The target was an NlpC/P60 family protein from the Terrabacteria group, possibly a single domain of it: MNVQETTNSQVSFSSKGAAIYQAALSQVGAIQDCTMLVTNALKSVGINYHDWPAGYMSLGTIVSASEAQPGDLIYYANGGMGLAHIAVYAGNGKAIHGGWLGNQTVVNSADIGSGAVYIRVK

The starting binder was a nanobody (VHH): QVQLQESGGGLVQAGGSLRLSCAVSGISISNYDMYWYRQAPGKQRELVAIILDDGITIYADSAKGRFTISRDNTKNTVYLQMDNLKPEDTAVYYCNALNSYGSYWGQGTQVTVSS

The two are predicted to dock like this:
Amino acid sequence: MNVQETTNSQVSFSSKGAAIYQAALSQVGAIQDCTMLVTNALKSVGINYHDWPAGYMSLGTIVSASEAQPGDLIYYANGGMGLAHIAVYAGNGKAIHGGWLGNQTVVNSADIGSGAVYIRVK
Amino acid sequence: QVQLQESGGGLVQAGGSLRLSCAVSGISISNYDMYWYRQAPGKQRELVAIILDDGITIYADSAKGRFTISRDNTKNTVYLQMDNLKPEDTAVYYCNALNSYGSYWGQGTQVTVSS
């Protein structure tokens, strides 16, 4: 059961995660806040959702940072200025962030702020 | 005092190649992620390529397989090798240096690809 479930889940995660990642990457350079970045990326997989950063945790399951894959979401309880934040993991310790320095969409460290939770979108 | 100066643009026929350079002064690029963007008239600025401070590269779909970003930290310069150019690559190309504390932009270099 583990092998079949893992195989099916990995294929599903890879497809959905890859689409979310590519949609987020295509937005790099856009002026938008962090939630708009993620909302627009989720449209690529048929999810129409917009909320405060903590709400995005309801869209999937928690995965460890070591198991995180490009396209997983990262919720931060504190994004570095005492405010919650949401980003898209880009792999290799990097993430795609909206709301960066004057609302820019950028690639930067995934290891910012505190309280990071990685979410595999279902 | 920070300056990013793009060069290497110009007119080229479709299928040709150009190499863009971004010479940087006032900061060390070793501490920055370096970006190339482009903007055609009347369109939004769009990402072309990124080279991170650790050397990892990321490409927009439009650039994959044709463009190569590289950095030479000892010359404080970032490059964009553009091969198999198409008319839709016509744009002003901008260099950008970004880290956690700041963002710096060049003034751009024009690339025009004729059919």

The site on the target comprised helical residues Y21, Q22 and L25, strand residues A90, K94, W100 and Q104 through N108, and loop residues V28, G29, N92 and L101. Numbering runs sequentially along each chain, without an antibody scheme. Every structure and every effect on binding described here was computed, not measured. Each candidate was compared with the baseline, the best design up to that point, beginning with the starting nanobody.

The first candidate carried D33->H in CDR1 and was superior by the score. The starting design had no reliable placement on the target, whereas now the binder's H33 lay against target N108 and hydrogen-bonded to it. Histidine offers a flat, polar ring and removes aspartate's negative charge, and either change could have helped. This became the baseline.

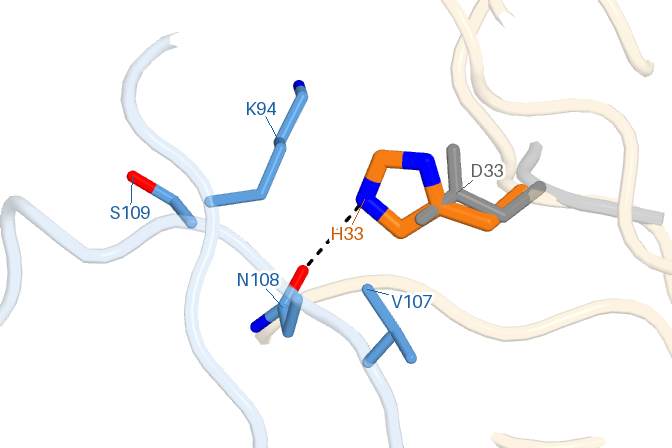
D33->H near target K94, V107, N108 and S109, with the old side chain gray, the new one orange and the target's residues blue. Throughout, dashed lines are the polar contacts of just the one model drawn; the description keeps to bonds found in a majority of the models.

With L52->F in CDR2, the design was far superior by the score. Leucine had rested against target K94 alone; phenylalanine reached V107 as well, its broad ring probably covering more nonpolar surface. Elsewhere, binder L47 gained contact with target L25, binder H33 and L98 stopped packing against target N108, and binder D53 lost a salt bridge to target K94. The benefit may therefore have involved a resettling of the interface. F52 was carried forward.

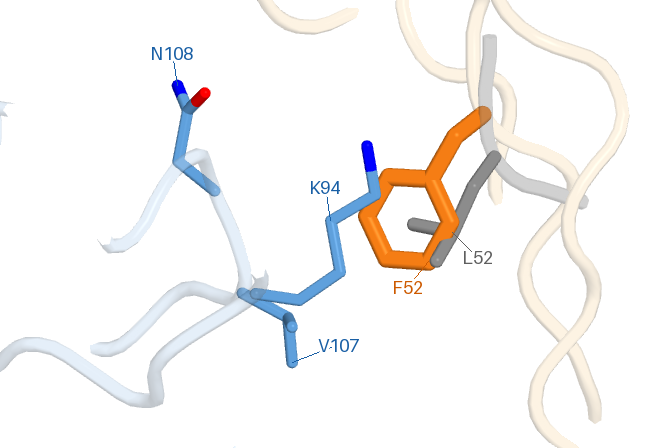
L52->F beside target K94, V107 and N108.

I58->V, also in CDR2, proved far inferior and was dropped. Both side chains leaned on target L25, so the contacts alone did not explain the result. Valine is one carbon shorter and may have filled this hydrophobic spot less snugly.

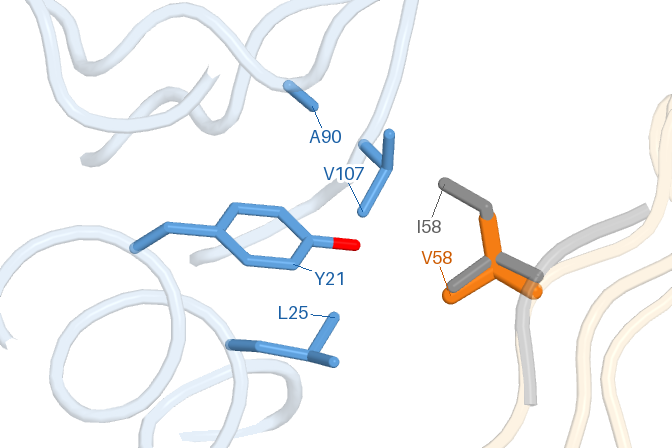
I58->V with target Y21, L25, A90 and V107.

The score placed L98->A in CDR3 far below the baseline. The binder's leucine had packed against target V106, and with alanine the complex could no longer be modelled with confidence. A lone methyl group was presumably too small to maintain that hydrophobic contact. Leucine stayed.

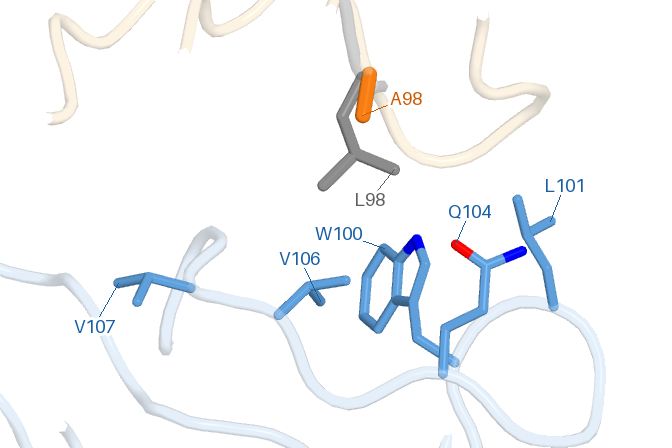
L98->A laid onto the earlier design's pose, near target W100, L101, Q104, V106 and V107.

Y35->W in CDR1 gave a far inferior candidate, which was discarded. Tyrosine had done two jobs, lying against target V28 and hydrogen-bonding to the backbone of target V107. With tryptophan, no dependable binding arrangement emerged. Its larger ring system lacks the hydroxyl and probably could not reproduce that geometry.

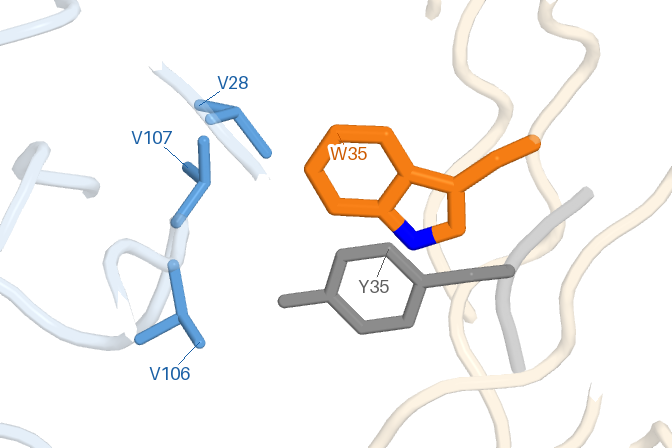
Y35->W next to target V28, V106 and V107.

At the same position, Y35->I was likewise far inferior by the score. Isoleucine held no consistent contact with the target, giving up both of tyrosine's interactions. Together, the two replacements suggested that neither aromatic nor hydrophobic character was enough, and that tyrosine's particular reach and hydroxyl mattered. Y35 was retained.

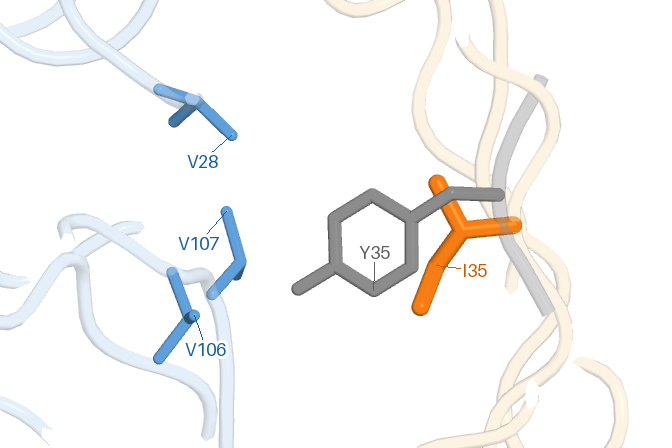
Y35->I next to target V28, V106 and V107.

The candidate with D54->F in CDR2 was far inferior and was set aside. The binder's aspartate had formed a salt bridge with target K94; with phenylalanine, the placement of the binder became uncertain. A ring had suited position 52 beside the same lysine, but here the partner seemed to be the charged tip, which a carboxylate complements well.

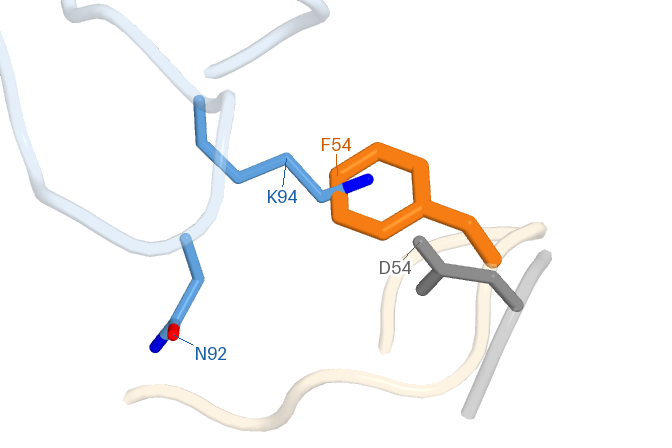
D54->F laid onto the earlier design's pose, near target N92 and K94.

S100->Y in CDR3 left the score essentially unchanged. The binder's serine had only grazed target W100, L101 and N108, while tyrosine packed against that tryptophan. Aromatic rings often pair favorably, yet this added contact brought no predicted advantage, and the baseline kept serine.

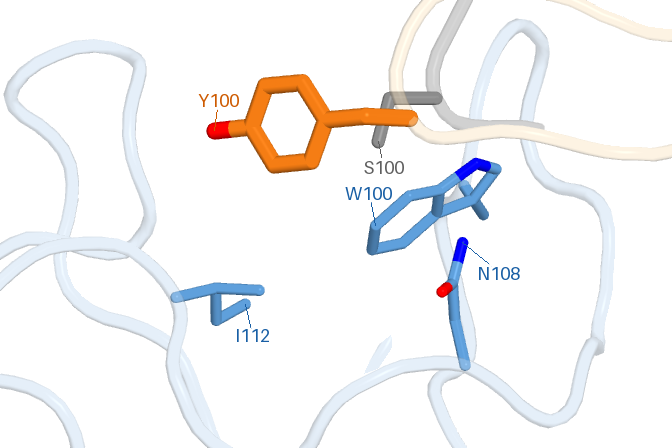
Binder mutation S100->Y with target W100, N108 and I112.

G102->F, further along CDR3, was superior by the score and became the new baseline. Glycine and phenylalanine each made only glancing contact with target L101, so the contacts offered no explanation. Replacing a flexible glycine may have steadied the loop.

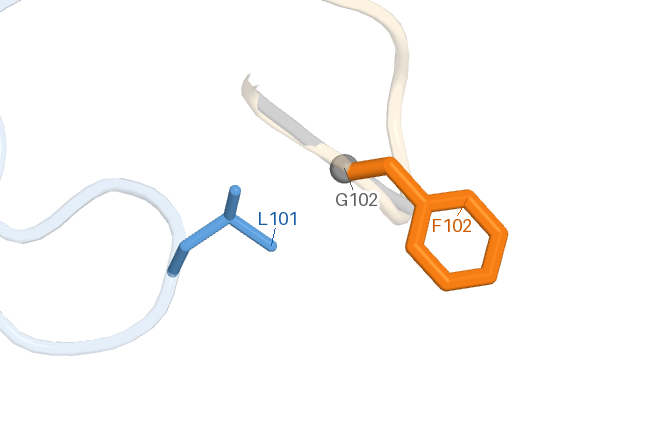
G102->F near target L101.

I50->H in CDR2 came out far inferior. The binder's isoleucine had sat against target V107, and the histidine variant had no trustworthy docked position. A flat, polar ring was probably a poor partner for valine's methyl groups, especially if its nitrogens were left without hydrogen bonds. Isoleucine remained.

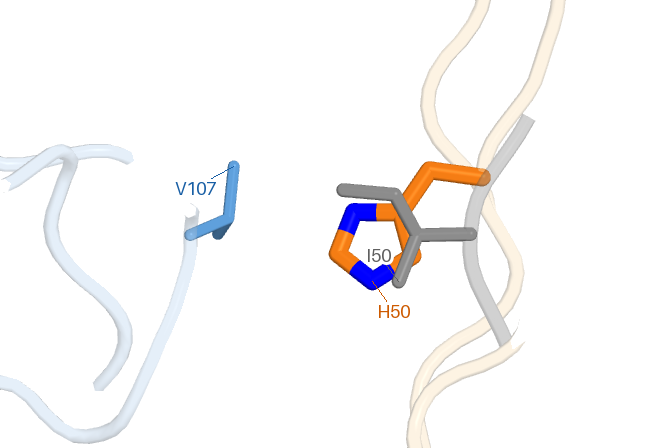
I50->H beside target V107.

By the score, N31->R in CDR1 was level with the baseline. Neither asparagine nor arginine touched the target in any lasting way, so the added length and positive charge apparently found no partner. The mutation was not adopted.

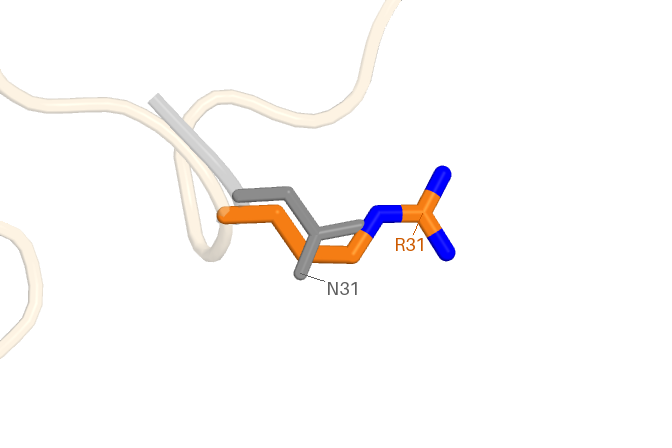
N31->R, with no target residue close enough to be drawn.

D54->P in CDR2 made the design far inferior, and it was rejected. Proline kept no stable contact in place of the salt bridge to target K94, and binder I56 also came away from target N92 and K94. Proline's rigid backbone may have distorted the loop, but both replacements at position 54 removed the negative charge, making that the simplest shared explanation.

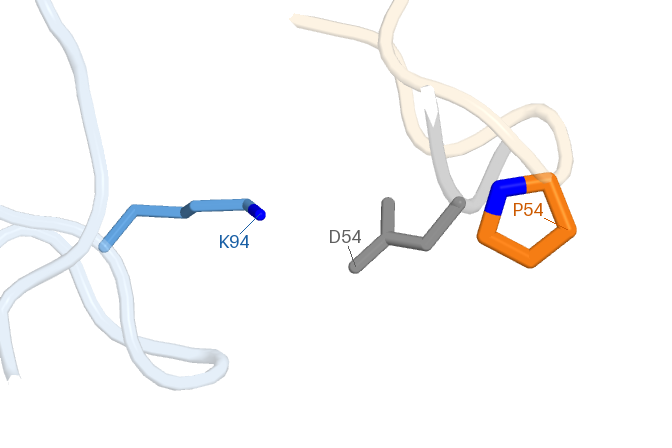
D54->P near target K94.

The CDR3 mutation S100->G was inferior by the score. Glycine still brushed target W100 and L101 but lost serine's faint contact with N108. Since tyrosine had been tolerated without any such contact, extra backbone flexibility seemed the likelier cause. The baseline stood.

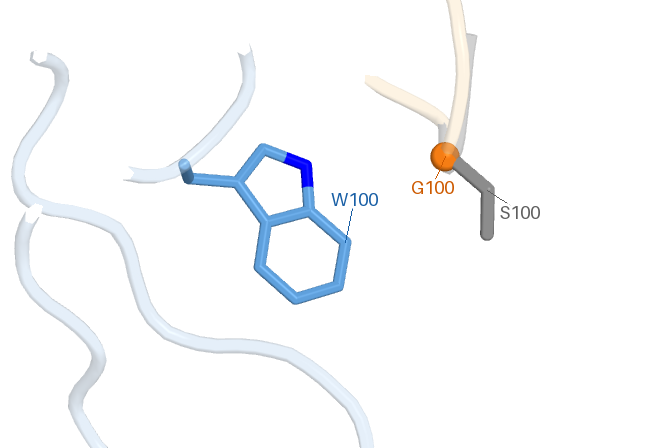
Binder mutation S100->G near target W100.

S100->L scored about even with the baseline and was not kept. Leucine traded serine's light contacts for packing against target W100, while binder N99 lost its backbone hydrogen bond to that residue. Gain and loss may have cancelled, although the tyrosine result had already suggested that extra packing here was worth little.

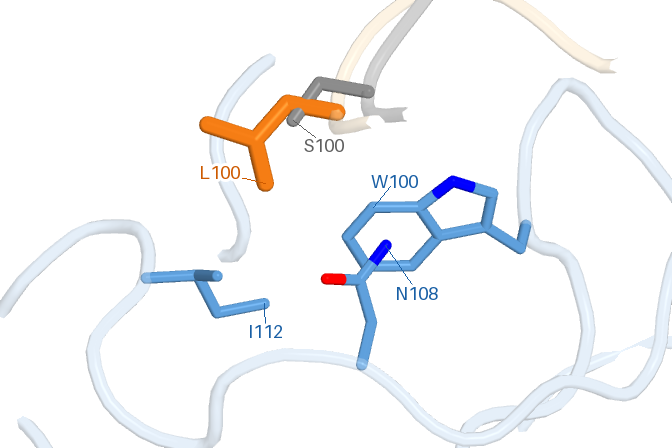
Binder mutation S100->L with target W100, N108 and I112.

For S103->R in CDR3, the score was inferior. Serine had just skimmed target L101 and Q104, whereas arginine lay along Q104 and hydrogen-bonded to it. Binder N99 again lost its backbone bond to target W100. That loss had been tolerated with leucine at position 100, so the cost of accommodating a long, charged side chain may also have counted. Serine was kept.

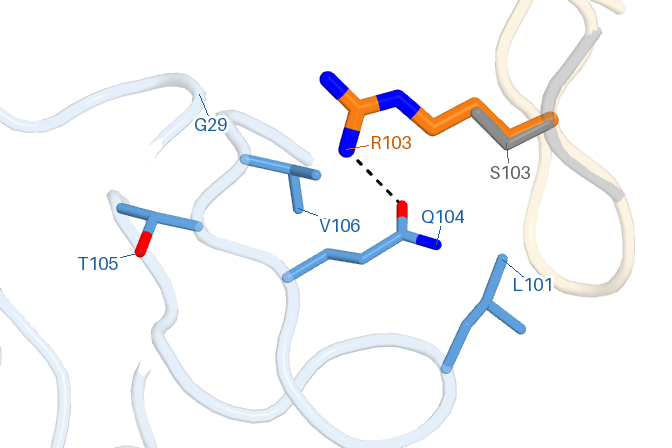
S103->R among target G29, L101, Q104, T105 and V106.

H33->N in CDR1 was neither superior nor inferior by the score. Histidine's hydrogen bond to target N108 gave way to marginal contacts with V107 and N108, while binder L98 gained packing against target W100. That bond thus appeared dispensable or replaceable, and the earlier benefit of D33->H may have come partly from removing the charge. Histidine stayed in place.

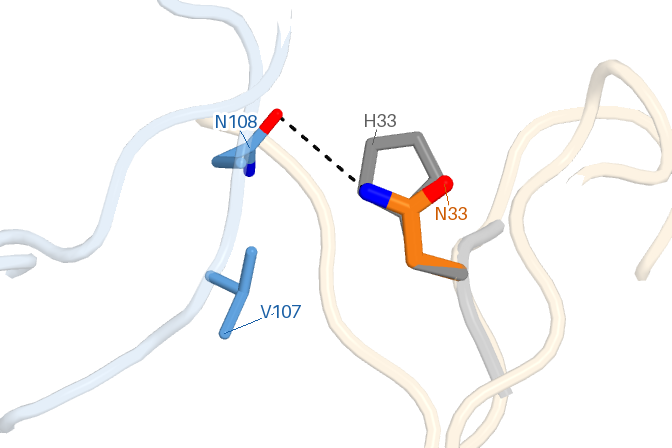
H33->N beside target V107 and N108.

The best design overall combined D33->H, L52->F and G102->F. It was far superior to the start by the score, and its interface was predicted with moderate confidence.

Its sequence was: QVQLQESGGGLVQAGGSLRLSCAVSGISISNYHMYWYRQAPGKQRELVAIIFDDGITIYADSAKGRFTISRDNTKNTVYLQMDNLKPEDTAVYYCNALNSYFSYWGQGTQVTVSS

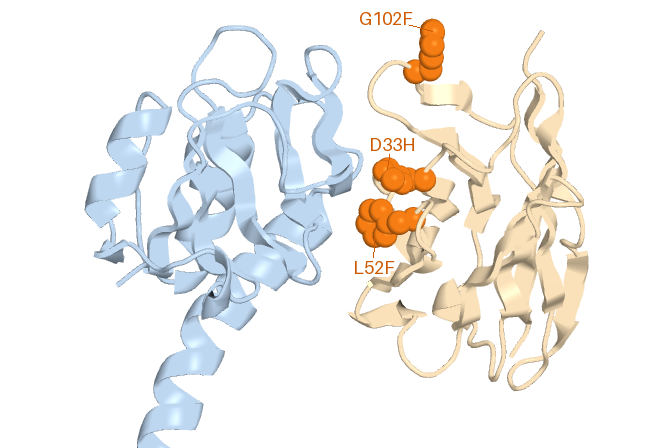
The whole final complex, with the target pale blue, the binder pale orange and the side chains that differ from the start as orange spheres.

The predictions favored a binder that closely covered the target's hydrophobic residues. Binder I58 met target L25, I50 met V107, L98 met V106, and F52 spanned K94 and V107. Two further positions appeared to need specific chemistry: the binder's Y35, for packing on target V28 while bonding to the V107 backbone, and its negatively charged D54, for pairing with target K94. Other modelled contacts were never tested by mutation: binder Y37 with target V28 and G29, L47 with L25 and V28, I56 with N92 and K94, D61 with Q22, and N99 with W100.

Elsewhere on the binder, the predictions favored an uncharged polar residue at 33 and phenylalanine over glycine at 102, while tolerating the arginine tried at 31 and larger side chains at 100. They argued against shortening I58 or L98, making position 50 polar, replacing Y35 or D54, and introducing glycine at 100 or arginine at 103.